# Side-chain swaps in a minibinder against a Homburgvirus DUF1642 protein

Target, a DUF1642 domain-containing protein from Homburgvirus: MKHKVGDRVELIWYEVIREVIIVEELPKGEYVVEFVHDGERETIHEAGIMETGTITKLASEELVKLPTYMEDWLEFGDRQGYDLVDLFNYYNSNMSKEVEGWILNSETNQYKLAMAWLCGYVVEEEEL

Starting binder, 72 residues: MRRRFRRRPFNRKRFAEMFSKMPEEHKEFFKKFGELLEELEEAIKKNKHLSPEDKESILKELKEIIKFLKNQ

The two are predicted to dock like this:
């Protein structure tokens, strides 16, 4: 359960980012959402929902933060000479179930992994 | 600390071979992934902190991947 009625979130809808409001919570991770621009309602699985501001963060060049096992995956891919699509290839890969689950859990995570590979990521540390 | 990887060129030939052997469900993931990459491409274009050289390099790679995925 990641969202509540009244939450304002984003999703990719037919190649366009749309703002929606959660209007009903359904079983098995589904939600009825209402599109801000036209008031239409749709049923959407939580995996297709992004937190408000995710795209704005990516556009602002803020580096993403990843769980340690995803950092390990990136380093493994770098050592193996992977390209971007290799990082997402869970078919016949050396990808752990934990990595696969994280990638498939949401489109936000897929954006984060792609951004980390292309632009870099931040490891938490104290001020210099 | 910021960590960055060297950008790896997309290997069209290798991926095309792998893609042709994938089950249809996995092919569908990558077709949807192409749509996600189009949105990422727009975010990169609008990014105000990347240098023009970085944007150009990243966008060239993304365009090659997107073109491949959409020409299935």
């Amino acid at each position: 359960m990641k969202h509540k009625v009244g939450d304002r979130v984003e999703l990719i809808w037919y190649e366009v980012i749309r703002e929606v409001i959660i209007v009903e919570e359904l079983p098995k991770g589904e939600y009825v959402v209402e599109f801000v621009h036209d008031g239409e309602r749709e049923t959407i699985h939580e995996a297709g929902i992004m937190e408000t501001g995710t795209i704005t963060k990516l556009a602002s060049e803020e580096l993403v933060k990843l769980p340690t096992y995803m950092e390990d995956w990136l380093e493994f891919g770098d050592r193996q000479g992977y390209d971007l699509v290799d990082l997402f290839n869970y078919y016949n890969s050396n990808m752990s179930k934990e990595v696969e689950g994280w990638i498939l859990n949401s489109e936000t995570n897929q954006y984060k992994l792609a951004m980390a590979w292309l632009c870099g990521y931040v490891v938490e540390e104290e001020e210099l | 600390m910021r960590r960055r990887f060297r950008r790896r060129p997309f290997n069209r030939k290798r991926f095309a071979e792998m893609f042709s052997k994938m089950p249809e469900e996995h092919k569908e993931f990558f077709k949807k992934f192409g749509e996600l990459l189009e949105e990422l491409e727009e975010a990169i274009k609008k990014n105000k902190h990347l240098s023009p050289e970085d944007k150009e390099s990243i966008l060239k790679e993304l365009k090659e991947i997107i073109k491949f995925l959409k020409n299935q």

The site is mostly helical. The binder's arginine-rich N-terminal loop lies along target E75, D78 and Y121, and its helix 1 meets target D83, V85 and D86. Helix 2 runs from target F88, Y90 and Y91 to Y111 and M115, while helix 3 touches target L84 and L118.

All structures and binding calls here come from prediction, and none is measured. Swaps are always in the binder, and each variant is compared with the parent sequence, the best design up to that point.

## The N-terminus and helix 2

The first variant is M1→S + F33→L + E35→N. M1 makes a backbone hydrogen bond with target V123, F33 rests on target F88, and E35 has no steady partner. The swaps leave a binder predicted to be stronger, and it becomes the parent sequence. S1 and L33 keep the old contacts, while N35 grazes target E15. Removing a negative charge near that glutamate may help, though no swap is tested alone.

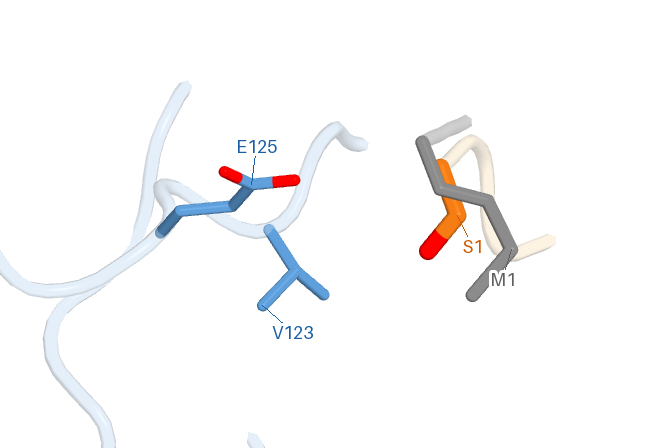
M1→S beside target V123 and E125, with the old side chain gray, the new one orange and target residues blue. Throughout, dashed lines are the polar contacts of just the one model drawn; the text goes by what most predictions agree on, which may be fewer bonds.

Next is F30→N + E39→L + L40→Y. F30 sits on target F88 and N89, E39 on target I12, and L40 on target Y111, A114 and M115. The computed verdict is strongly detrimental. L39 adds target E15, but N30 loses its partners and Y40 keeps only Y111. Asparagine is probably too small and polar to replace the ring, and tyrosine may be too bulky for position 40.

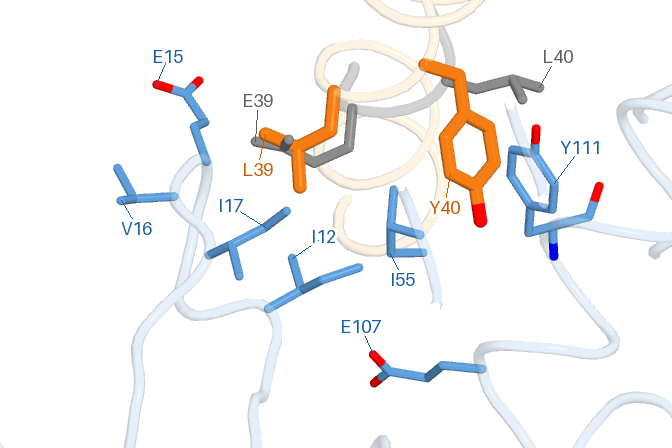
L40→Y and E39→L near target I12, E15 and Y111.

In P23→I + F29→S, the outgoing proline lies on target Y91 and the phenylalanine among target F88, Y90, L104 and Q110. Predicted binding is greatly diminished. The model cannot place this binder reliably, so new contacts are unknown, but serine would leave a largely hydrophobic pocket unfilled.

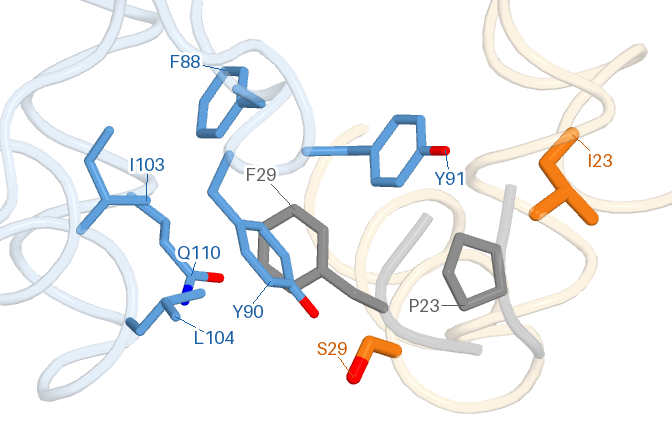
F29→S and P23→I, overlaid on the parent's pose, with target F88, Y90, Y91 and L104.

R3→Y + L37→V + E38→D changes three separate spots. R3 lies against target Y121 and shares a backbone hydrogen bond with it, L37 touches target L84, and E38 sits near the like-charged target E15. Carrying these swaps, the binder forms a weaker modelled interaction than the parent sequence. Y3 keeps both links to Y121 and D38 stays near E15, but V37 no longer reaches L84. The shorter, helix-disfavoring valine is a plausible cause.

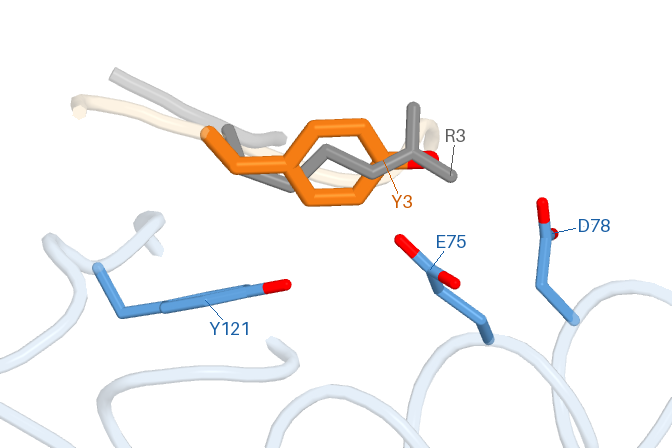
R3→Y with target E75, D78 and Y121.

In R3→P + F5→L + E25→R, R3 again starts on target Y121, F5 lies among target L74, E75, D78, W117 and Y121, and E25 brushes target Y90. Predicted binding stays about level, and the parent sequence is kept. P3 loses contact, L5 retains L74, W117 and Y121, and R25 still only brushes Y90. Position 3 seems dispensable here, although a new hydrogen bond from binder H26 to target Y90 could mask a cost.

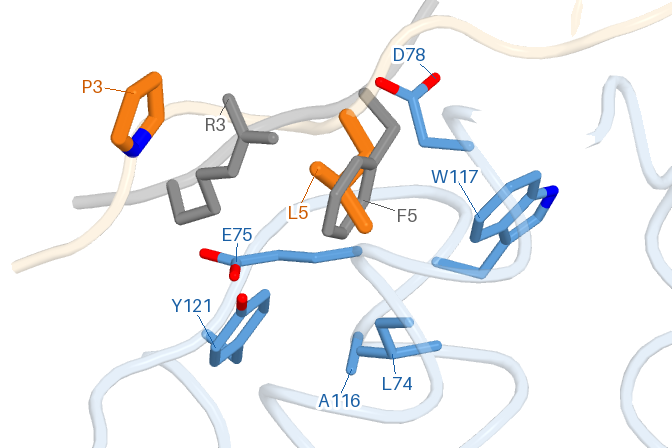
F5→L and R3→P near target L74, E75, W117 and Y121.

A43→G + I65→L alters residues that touch target A59 and L84, respectively. It leaves a binder expected to be about equally good, and is not carried forward. G43 only skims target A59 and S60, while L65 shifts to target V85. One hydrophobic contact apparently substitutes for another.

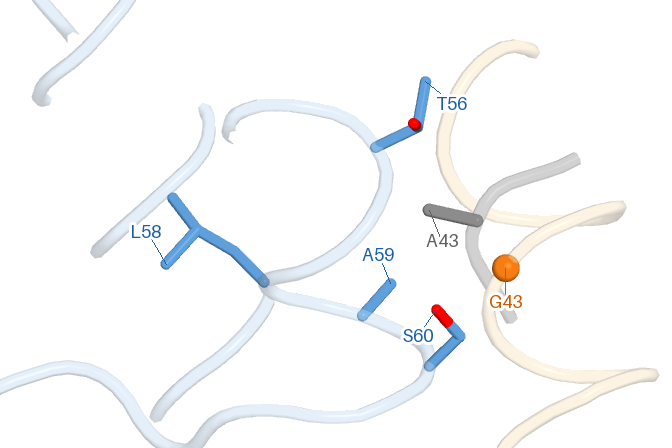
A43→G beside target L58, A59 and S60.

## Around target F88

K21→R + P23→S + F29→Q replaces a lysine grazing target Y91, the proline on that same ring, and the phenylalanine among target F88, Y90, L104 and Q110. The prediction rates it highly detrimental. R21 and S23 find no steady partners, and Q29 keeps only Y90. A polar amide likely covers this pocket poorly, though P23 has again changed alongside F29.

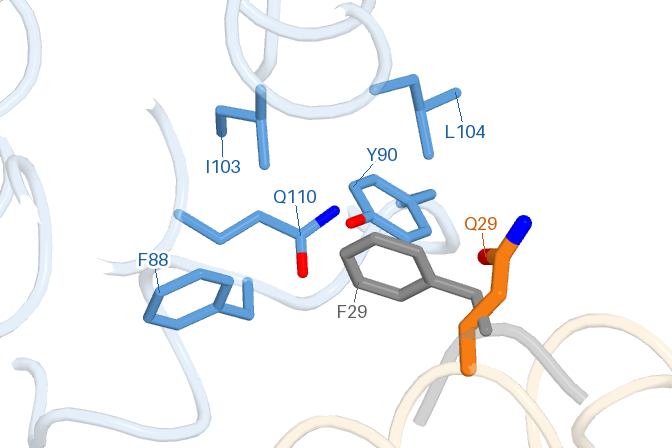
F29→Q with target F88, Y90, L104 and Q110.

Here R3→K + F30→Y + L36→G is examined. R3 contacts target Y121, F30 target F88 and N89, and L36 target E107, Q110 and Y111. Modelled binding is enhanced, and this becomes the parent sequence. K3 forms a salt bridge with target E75. Y30 covers target V85 and F88 and hydrogen-bonds to the backbone of target V85 and N89, presumably through its added hydroxyl. These gains may outweigh the packing given up by G36.

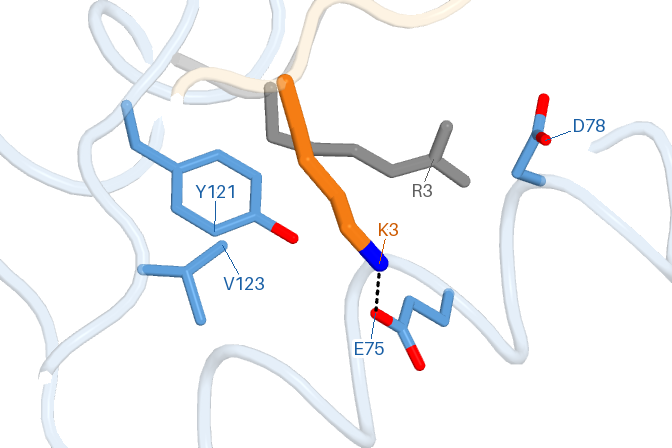
R3→K with target E75, Y121 and V123.

In R6→Y + M18→Q + L33→T, R6 grazes target D78, M18 grazes target D86 and N89, and L33 rests on target F88. The variant's predicted interaction is weaker than that of the parent sequence. Y6 and Q18 remain peripheral, T33 still meets F88, and binder S1 loses its bond to target V123. The contacts offer no clear explanation, though threonine is less hydrophobic than leucine and less suited to a helix.

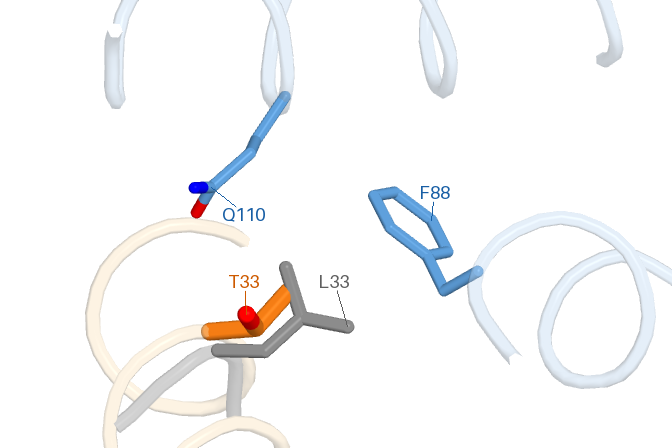
L33→T beside target F88 and Q110.

Y30→R + L50→F removes the tyrosine that bridges target V85, F88 and N89, and a leucine touching target C119. Computed binding drops sharply, and no dependable pose emerges. A charged arginine may sit badly against V85 and F88, but the larger F50 could also be responsible.

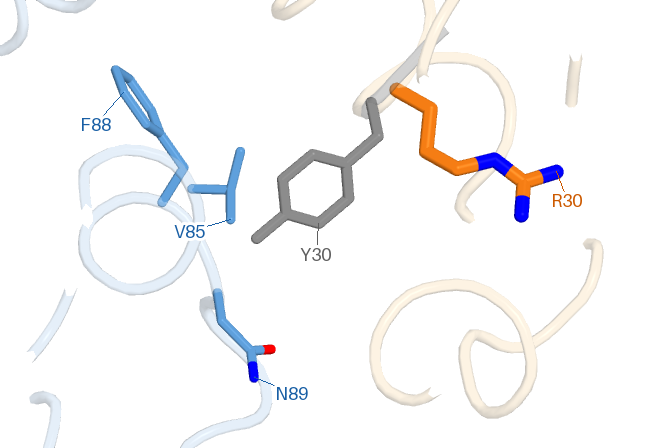
Y30→R, overlaid on the parent's pose, with target V85, F88 and N89.

L37→P + A43→I changes a leucine that now skims target A114 and an alanine on target L58 and A59. The pair leaves a much weaker binder in the model. I43 adds target I55 and M115, while P37 has no steady contact. Proline lacks the backbone NH that a helix needs, so distortion of helix 2 may outweigh the extra packing.

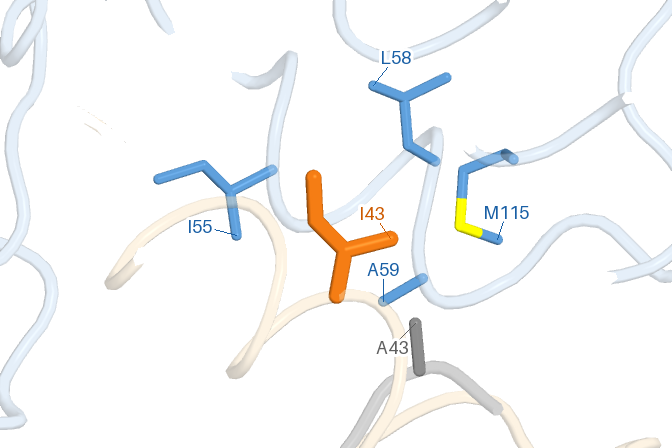
A43→I with target I55, L58, A59 and M115.

In F29→L + L33→Y + K70→N, F29 occupies its pocket at target F88, Y90, L104 and Q110, L33 adjoins target F88, and K70 forms a salt bridge with target E15. The predicted effect is severely detrimental, with no trustworthy placement of the binder. Leucine may underfill the pocket, and the tyrosine hydroxyl may be unwelcome where phenylalanine once fit, but these effects cannot be separated.

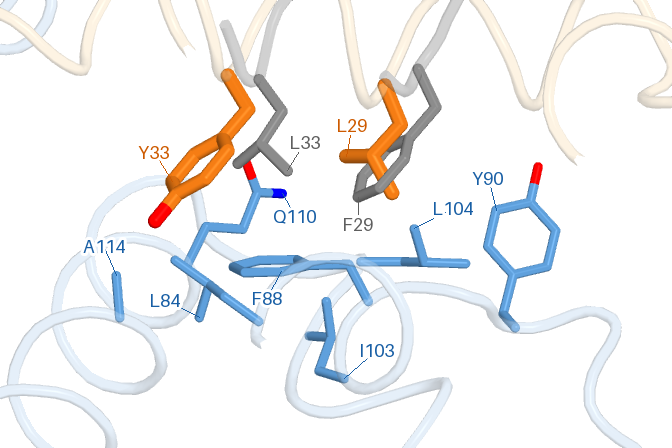
F29→L and L33→Y near target L84, F88, Y90 and L104.

## Target Y91, Y111 and the acidic patch

H26→Q + L40→V involves a histidine against target N89, Y90 and Y91 and a leucine on target Y111 and M115. Predicted binding is enhanced, making this the parent sequence. Q26 hydrogen-bonds to N89 while staying on both tyrosines, and V40 touches Y111, M115 and also target A114. An amide plausibly suits the polar rim, and a compact side chain the space at 40. Binder K70 loses its salt bridge, which suggests that link is optional.

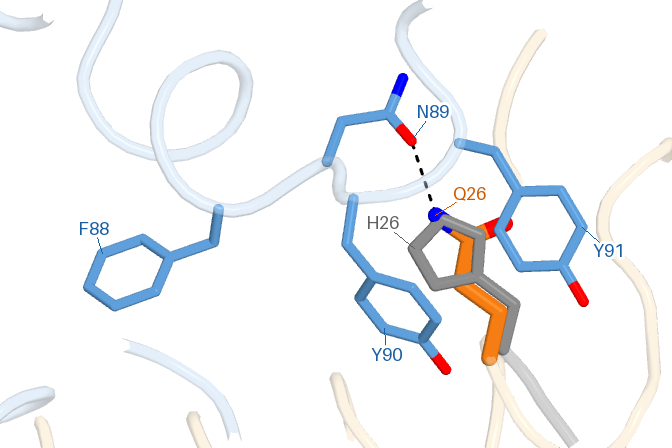
H26→Q with target N89, Y90 and Y91.

N11→H + E25→K + L62→R follows. The N11 backbone bonds to target D83, E25 now hydrogen-bonds to target Y91, and L62 rests on target L118. With these swaps, the computed interaction is far weaker than that of the parent sequence. H11 keeps its bond, but K25 loses Y91, R62 leaves L118, and binder R8 releases target D78. Since arginine was tolerated at 25 earlier, putting a charge at hydrophobic position 62 is the likelier problem.

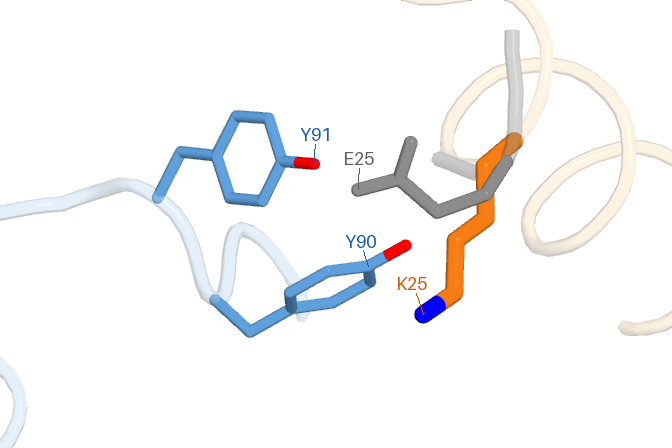
E25→K beside target Y90 and Y91.

In F5→W + R8→I + I44→R, F5 lies among target L74, E75, D78, W117 and Y121. R8 makes a salt bridge and a hydrogen bond with target D78, and I44 covers target M115 and C119. Expected binding goes down steeply. W5 loses E75 and Y121, I8 cannot pair with D78, and R44 loses M115. Trading charge for grease at an acidic patch, and the reverse at a hydrophobic one, probably hurts at both places.

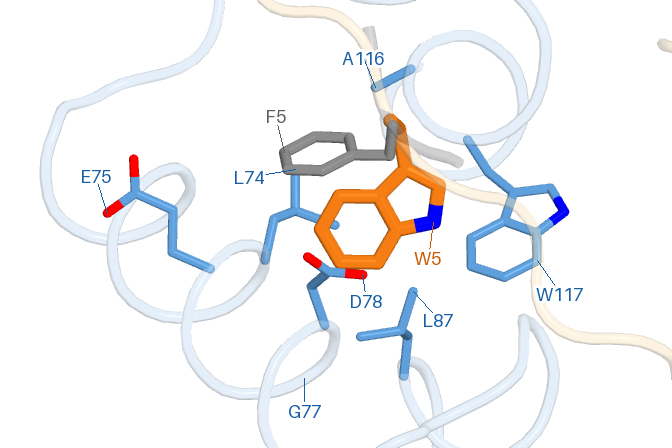
F5→W near target L74, D78 and W117, with the old binder overlaid on the new pose.

Y30→I + E39→D replaces the tyrosine on target V85, F88 and N89 and a glutamate now against target Y111. It leaves a binder predicted to be much weaker. D39 still touches Y111, but I30 keeps only V85 and makes no hydrogen bonds. Hydrophobicity alone seems insufficient at 30 without the reach of a ring.

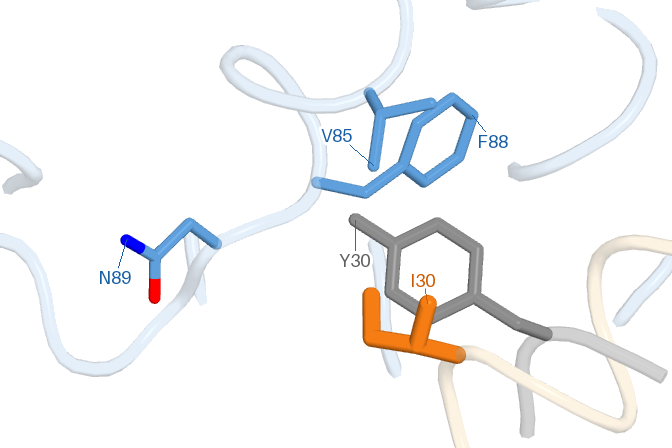
Y30→I with target V85, F88 and N89.

In G36→L + A43→S + N47→K, G36 has no steady partner, A43 now touches target M115, and N47 grazes target E61. The modelled verdict is beneficial, and the variant becomes the parent sequence. L36 regains target E107, Q110 and Y111, and S43 hydrogen-bonds to Y111. K47 bonds to the backbone of target E62 and lies on M115. Any of these may contribute, and leucine should also steady the helix better than glycine.

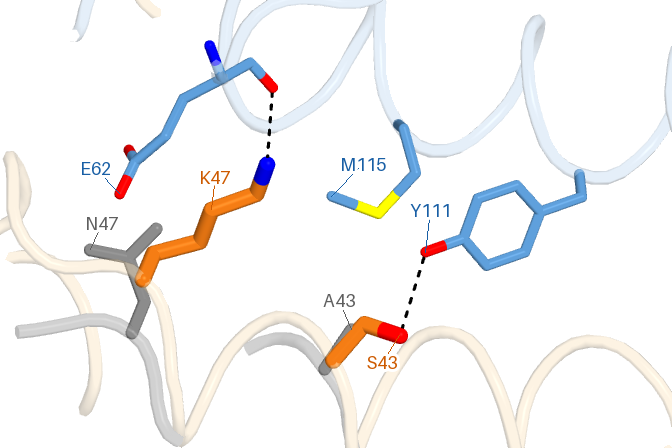
N47→K and A43→S near target E62, Y111 and M115, with the old binder overlaid on the new pose.

Here R14→P + F29→W + L36→N is examined. R14 forms salt bridges with target D83 and D86, F29 fills the pocket beside target F88, and L36 covers target E107, Q110 and Y111. Predicted binding is diminished. W29 keeps the pocket contacts and adds target I103, N36 hydrogen-bonds to Q110 but leaves Y111, and P14 loses its salt bridges. That loss, with a proline in helix 1, could explain the decline without implicating tryptophan.

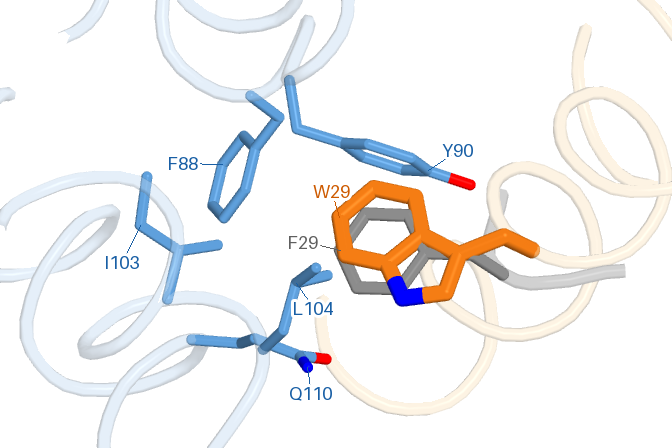
F29→W with target F88, Y90, I103, L104 and Q110.

## The whole interface

The best design is the parent sequence produced by G36→L + A43→S + N47→K: SRKRFRRRPFNRKRFAEMFSKMPEEQKEFYKKLGNLLEEVEESIKKKKHLSPEDKESILKELKEIIKFLKNQ

Relative to the start, it carries M1→S + R3→K + H26→Q + F30→Y + F33→L + E35→N + L40→V + A43→S + N47→K, with leucine restored at 36. It is predicted to bind far better, and its interface is modelled with confidence.

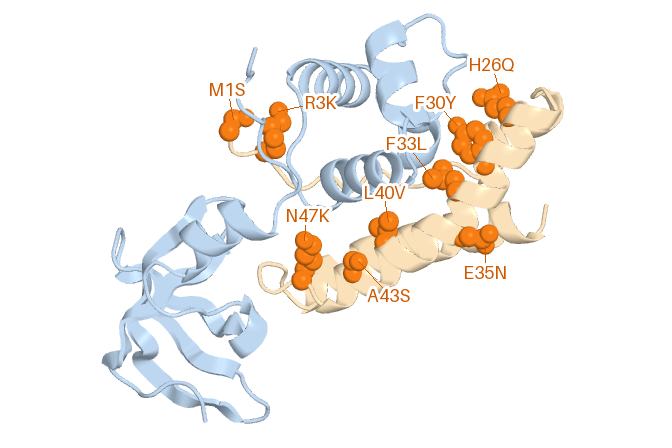
The final complex, with the target pale blue, the binder pale orange and side chains that differ from the start as orange spheres.

Although swaps were never tested singly, the predictions favor aromatic rings around target F88: phenylalanine at binder 29, tyrosine at 30 to reach the target backbone, and leucine beside them at 33. They favor aliphatic residues at binder 36, 37, 40, 44 and 62 along target L84, Y111, M115 and L118, with a compact one at 40. Binder K3, R8 and R14 complement target E75, D78, D83 and D86, though position 3 is more forgiving. At the edges, binder P23 covers target Y91, while Q26, S43 and K47 supply hydrogen bonds.

The predictions disfavor small or polar residues at binder 29, losing the ring at 30, charges at 44 or 62, removing the arginines at 8 or 14, and prolines within the helices.